Q: A tyrosine on one of the target's strands sits among several binder side chains. What are we looking at?

A: An HPr family phosphocarrier protein from Robinsoniella, with a nanobody modelled against it. All structures and outcomes here are computed, not measured.

Q: Take these sequences, numbered sequentially along each chain, without antibody numbering.

Target: MMMITMYIQLKSIDAIKEFVDVVSEIDGETELISGRYMIDAKSVIDIYSINLSGPVQLNIRMDHEYNLDRLRKFQVYPDDE

Starting nanobody: EVQLVESGGGLVQPGGSLRLSCAASGFTLRYNIIAWFRQAPGKEREGVSGIVTSTDSTYYADSVKGRFTISSDNAKNTVYLQMNSLRPEDTAVYYCARAILVEIGSSPYFIPDYWGKGTLVTVSS

Predicted complex (target, then binder):
């Protein structure tokens, strides 16, 4: 069992769509946490229901290895780019 | 610009205490994972402790459990490592880092992407 915890920020509608495309290809449980609310990271509708003005926590659970490279663009600190 | 600045290192006798600080600029620690690493002369850098700052979930290497305490102060944008009962083997340069947390089974791994410059801790008589 592999678990990944990271913080992401989704700054635009295009970023949300791209993020959902990436996480939808993950064979595992994916969730976003905003305050007390936990939602399915694969659901665009659920993502729109939470506050995205600041960072949110992404949790991923799977039983195999996963290459994090496609998720790195959503990390909070890419303001330098 | 993202920066992590460590402070609080110095010379201390065995059994003594030091408190290290990791101050962040260019981002808010509240929504991040911060880990301390250390590197002794001639050794590879090793993980010491970590914290998920939004939940205050904490993690420790077996070699420091019960002696070190990690904490965060989100108002000051700073993470602390309180080091008690210091031993000569704790002598190292201590680095704080911003990280992704990966857990395999019950074992935590912090994957750092930003490092501070380090602060030297020397434990000697």
């Amino acid at each position: 069992m592999m678990m990944i915890t990271m913080y992401i920020q989704l700054k635009s509608i295009d970023a949300i769509k791209e993020f959902v495309d990436v996480v939808s290809e993950i064979d595992g449980e994916t969730e976003l946490i905003s305050g007390r609310y936990m939602i399915d990271a694969k659901s665009v509708i659920d993502i729109y229901s939470i506050n995205l003005s600041g960072p949110v926590q992404l949790n991923i659970r799977m039983d195999h290895e996963y290459n994090l490279d496609r998720l790195r663009k959503f990390q909070v600190y890419p303001d330098d780019e | 610009e993202v920066q992590l600045v460590e402070s609080g290192g110095g010379l201390v006798q065995p059994g003594g205490s030091l408190r290290l600080s990791c101050a962040a600029s260019g981002f808010t620690l509240r929504y991040n994972i911060i880990a301390w690493f250390r590197q002794a002369p001639g050794k590879e850098r090793e993980g010491v402790s970590g914290i998920v700052t939004s939940t205050d979930s904490t993690y420790y290497a077996d070699s420091v459990k019960g002696r070190f305490t990690i904490s965060s102060d989100n108002a000051k944008n700073t993470v602390y490592l309180q080091m008690n009962s210091l031993r000569p083997e704790d002598t190292a340069v201590y680095y704080c880092a911003r990280a992704i947390l990966v857990e395999i089974g019950s074992s935590p791994y912090f994957i750092p992407d930003y490092w501070g410059k380090g602060t030297l801790v020397t434990v000697s008589s």

How do they meet?

A: That tyrosine, target Y7, touches binder Y31 and I33 in CDR1 and V52 and S54 in CDR2. CDR3 pairs backbone to backbone with target M1, M3 and T5, and also reaches L68, Q75 and Y77. Each design mutates the nanobody's parent sequence, the best so far.

Q: Binder Y31 rests on target Y7 and P55, N32 grazes Y7, and D113 hydrogen-bonds to Q75. Should I expect Y31F, N32R and D113K to boost binding?

A: No, expect a steep decline. No reliable pose emerges, so new contacts are unknown. The added positive charge may be unwelcome.

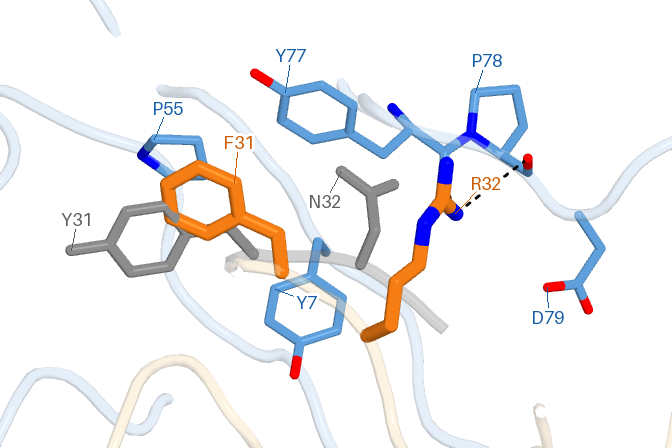
Y31F and N32R with target Y7, P55 and Y77; old side chains are gray, new ones orange and target residues blue. Throughout, dashed lines are the polar contacts of just the one model drawn; the description keeps to bonds found in a majority of the models.

Q: Binder R30 has no steady contact, while L101 and E103 pair with target T5 and M3. Does the R30K, L101I, E103I variant retain less predicted affinity?

A: Yes, it retains less, and its placement is uncertain. Isoleucine usually suits strands, so the loss has no obvious explanation.

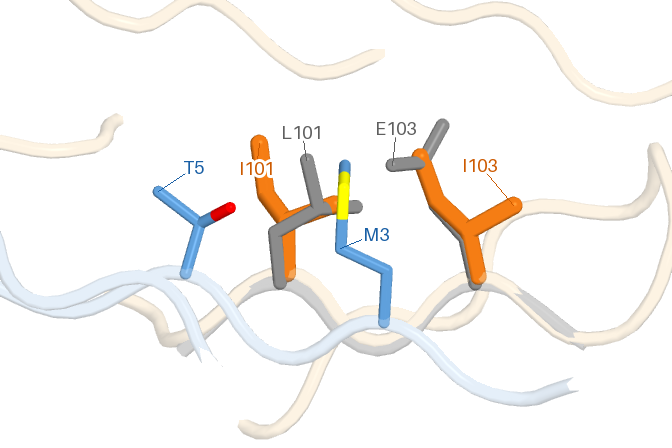
L101I and E103I with target M3 and T5.

Q: Y31R and E103R alter those contacts with target Y7, P55 and M3, and I111R replaces a residue brushing L68. Is this variant predicted to bind more strongly?

A: No, it appears to bind far more weakly, without settling into place. Three arginines may suit this largely nonpolar surface poorly.

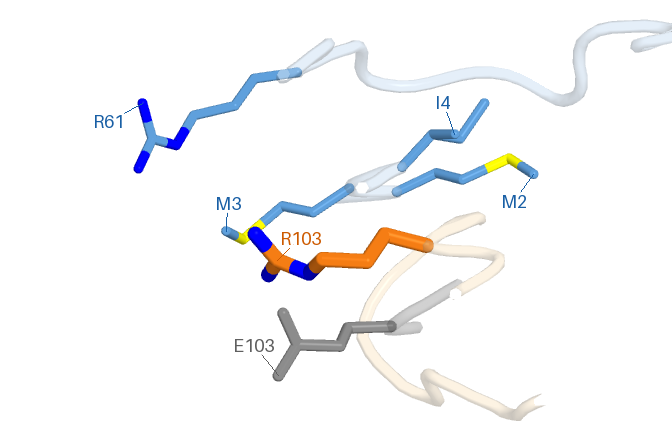
E103R, overlaid on the parent's pose, with target M2, M3, I4 and R61.

Q: Binder S54 hydrogen-bonds to target Y7, R98 lies against Y77, and I100 touches M6, L68 and Q75. What do S54T, R98A and I100L do to binding?

A: They weaken predicted binding and leave the pose unresolved. Alanine offers Y77 little surface, and leucine's different branching may fit poorly.

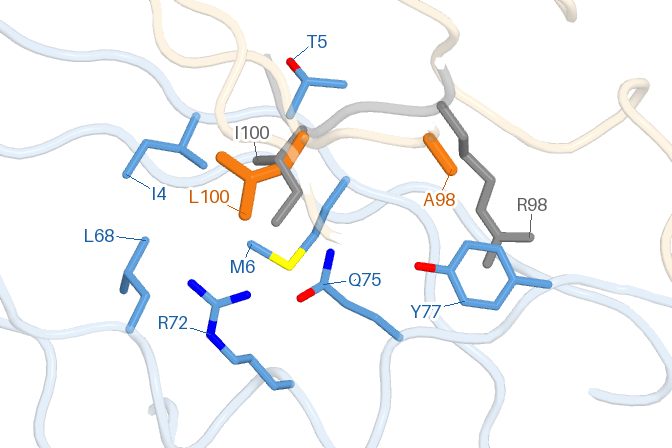
I100L and R98A with target M6, L68, Q75 and Y77.

Q: Should I expect a boost from Y31Q, L101Y and E103R, at the contacts with target Y7 and P55, T5, and M3 respectively?

A: No, expect a large decline, with no dependable pose. Losing the ring at 31 or adding bulk along the paired strand could be responsible.

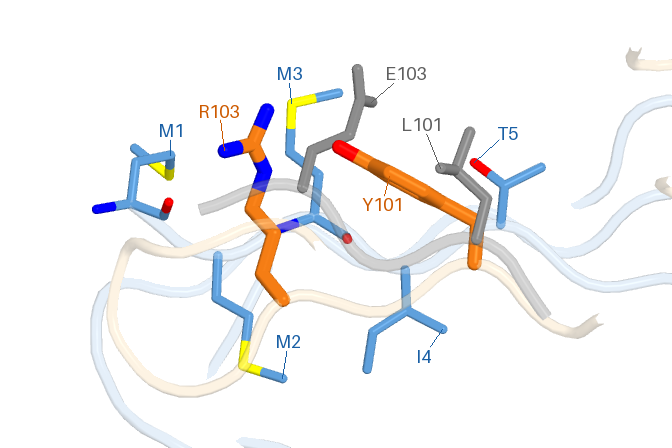
L101Y and E103R, overlaid on the parent's pose, with target M3 and T5.

Q: S54L and D113T replace the hydrogen-bond partners of target Y7 and Q75, and I111R sits by L68. Is less affinity predicted?

A: Yes, much less, and the model cannot place the binder confidently. Arginine at 111 might be repelled by target R72 nearby.

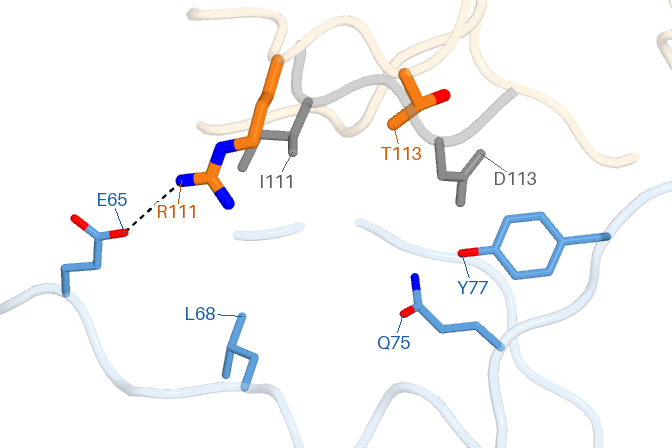
D113T and I111R with target E65, L68, Q75 and Y77.

Q: R98I, E103M and I111N change the residues meeting target Y77, M3 and L68. Is this variant predicted to bind more strongly?

A: Yes, it appears to, and it becomes the parent sequence. I98 still touches Y77, and M103 keeps the backbone bond to M3. N111 lies against L68 and hydrogen-bonds to target R72, while binder D113 trades its Q75 bond for a salt bridge with R72. Engaging R72 plausibly helps, though no mutation is isolated.

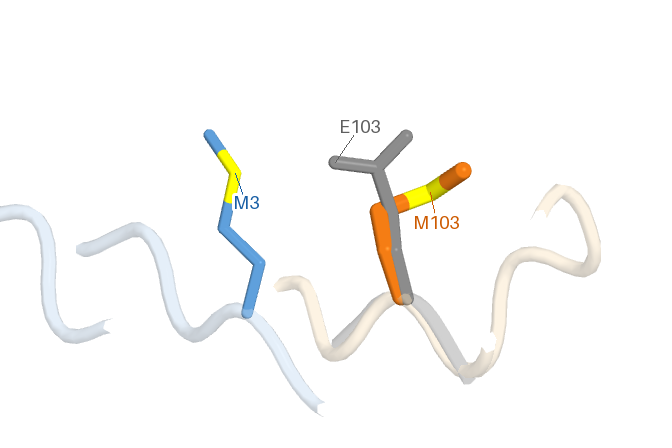
E103M with target M3.

Q: Binder N32 now skims target Y7 and V76, S54 bonds to Y7, and I104 grazes M1. What do N32I, S54Y and I104L do?

A: They sharply weaken predicted binding. With no trustworthy pose, contacts cannot tell us why.

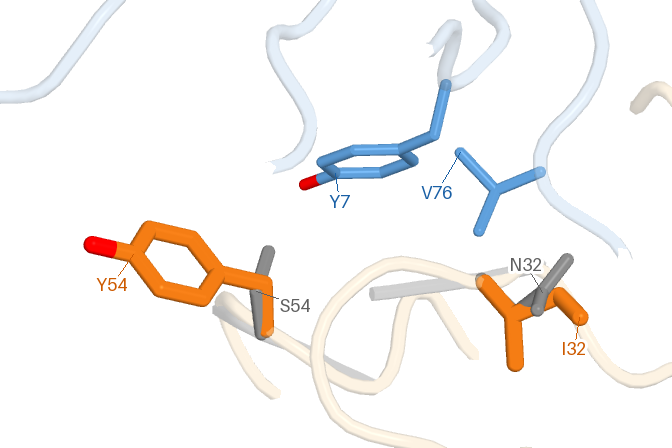
S54Y and N32I, overlaid on the parent's pose, with target Y7 and V76.

Q: In CDR1, G26 brushes target P78, F27 rests on it, and N32 skims Y7 and V76. Should I expect G26N, F27P and N32D to boost binding?

A: No, expect a severe decline and no settled pose. Removing glycine and adding proline may distort the loop.

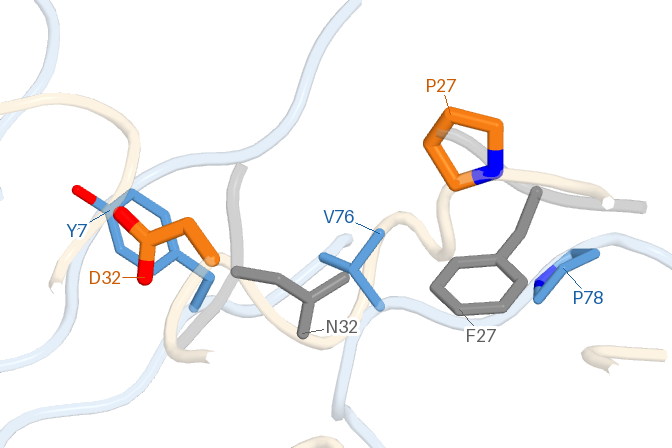
N32D and F27P, overlaid on the parent's pose, with target Y7, V76 and P78.

Q: G26A, L101N and V102F replace residues touching target P78, T5 and M2. Does this variant retain less predicted affinity?

A: Yes, far less, and its position is unclear. Asparagine may cover T5 poorly, and phenylalanine may crowd the strand.

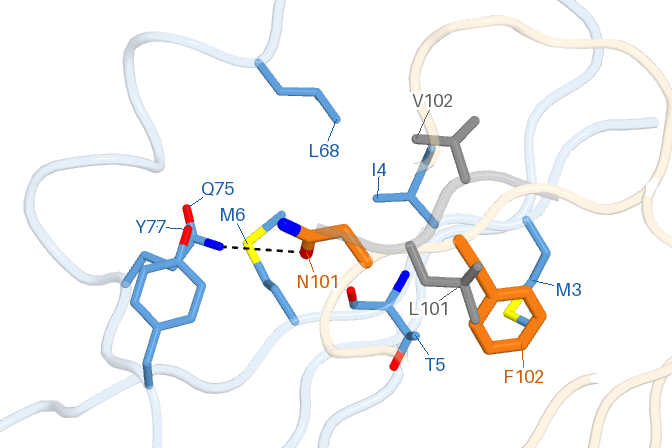
L101N and V102F with target M3, I4, T5 and M6.

Q: N32F sits by target Y7 and V76, M103N at the M3 pairing, and N111K at the L68 and R72 contacts. Is stronger binding predicted?

A: No, it appears much weaker, with no credible pose. Lysine cannot accept a hydrogen bond from R72 as asparagine can, which may contribute.

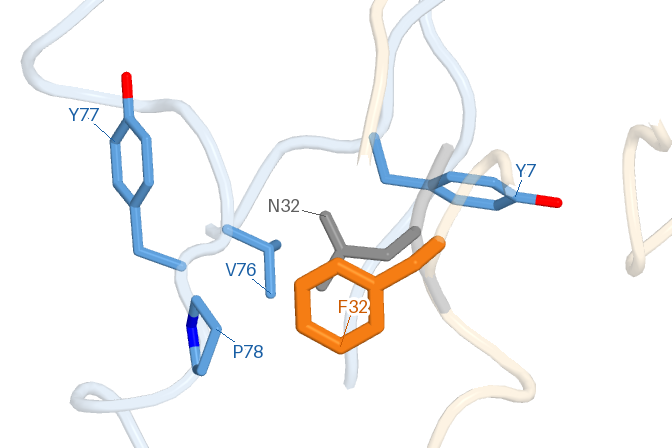
N32F with target Y7, V76, Y77 and P78.

Q: What do L101P, V102Y and N111P do, replacing contacts with target T5, M2, and L68 and R72?

A: They greatly weaken predicted binding, and the pose is unreliable. Proline lacks a backbone NH, so it probably disrupts pairing with T5.

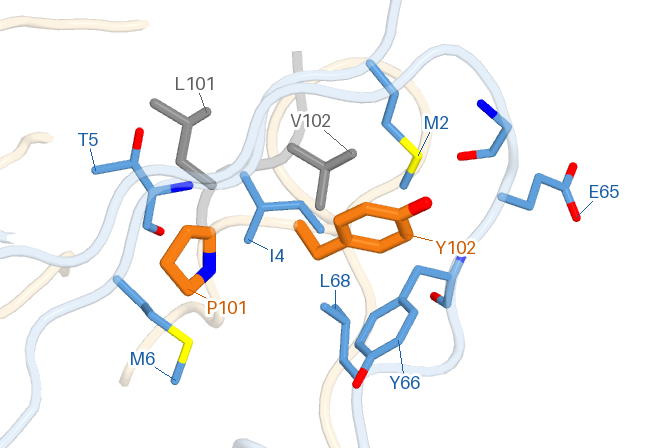
L101P and V102Y, overlaid on the parent's pose, with target M2, I4, T5 and M6.

Q: Should I expect a boost from S54T, I98R and L101P, where the parent meets target Y7, Y77 and T5?

A: No, expect a heavy decline, without a clear placement. Proline at 101 is again a suspect, though its effect is never seen alone.

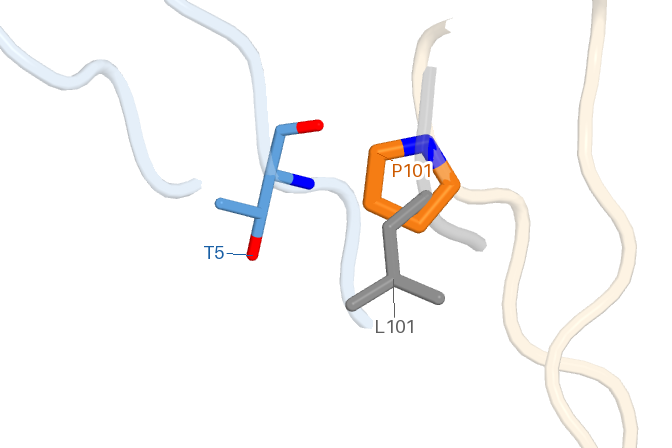
L101P, overlaid on the parent's pose, with target T5.

Q: Binder S54 bonds to target Y7, I104 grazes M1, and D113 holds the R72 salt bridge and a hydrogen bond to Y77. Does the S54Y, I104L, D113G variant retain less predicted affinity?

A: No, it holds far more and becomes the parent sequence. Y54 rests on target P55 and L104 on M2, while G113 only brushes R72. Binder V2 and F27 gain contact with V76, and A99's backbone bonds to Q75 as I100 loses touch with it. Glycine may let the binder settle closer. S54Y and I104L fared badly alongside N32I, so N32I probably hurts, D113G helps, or both.

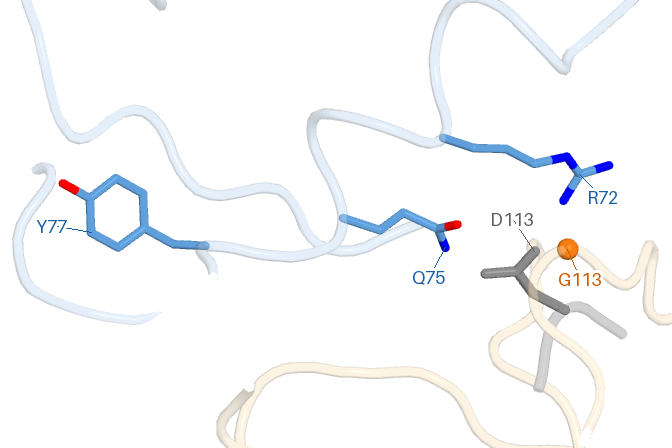
D113G with target R72, Q75 and Y77.

Q: Binder F27 now touches target V76, Y54 touches P55, and I100 touches M6, L68 and R72. Is the F27L, Y54H, I100L variant predicted to bind more strongly?

A: No, it appears far weaker and finds no convincing pose. Smaller side chains at 27 and 54 may lose packing, and I100L also featured in an earlier decline.

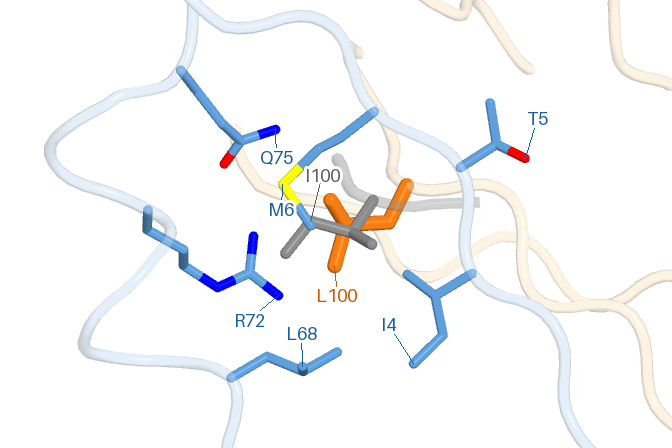
I100L with target M6, L68, R72 and Q75.

Q: Binder Y54 lies on target P55, G113 grazes R72, and Y114 rests on V76. What do Y54F, G113K and Y114R do?

A: They markedly weaken predicted binding, leaving the pose uncertain. Two positive charges near R72 seem likelier culprits than the lost hydroxyl at 54.

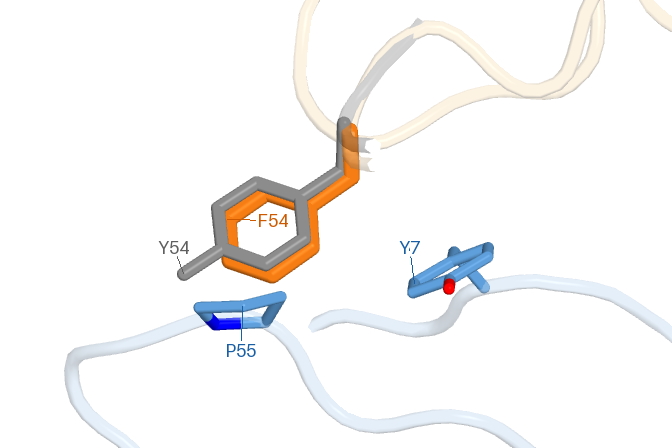
Y54F, overlaid on the parent's pose, with target Y7 and P55.

Q: Which design is best overall?

A: The one carrying S54Y, R98I, E103M, I104L, I111N and D113G. It is predicted to bind far better than the start, with moderate confidence in its interface.

Its sequence: EVQLVESGGGLVQPGGSLRLSCAASGFTLRYNIIAWFRQAPGKEREGVSGIVTYTDSTYYADSVKGRFTISSDNAKNTVYLQMNSLRPEDTAVYYCAIAILVMLGSSPYFNPGYWGKGTLVTVSS

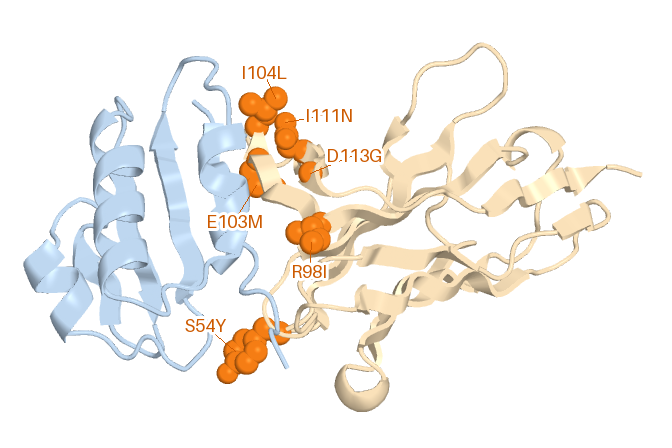
The final complex, target pale blue and binder pale orange, with side chains that differ from the start as orange spheres.

Q: What does this target want from a binder?

A: The predictions favor a nonpolar CDR3 strand, with L101 and M103 pairing with target T5 and M3, I100 against M6 and L68, and V102 and L104 against M2. They favor binder I33 and V52 on target Y7, and aromatic rings at 31 and 54 on P55 and at 27 and 114 on V76. Near target Q75 and R72, they favor I98, backbone hydrogen bonds from A99 and P112, a neutral hydrogen-bonding N111 and a small G113.

They disfavor added positive charge at the interface, proline or aromatic bulk at 101 and 102, and replacing N32. Because the mutations always come in groups, these single-position preferences remain inferences.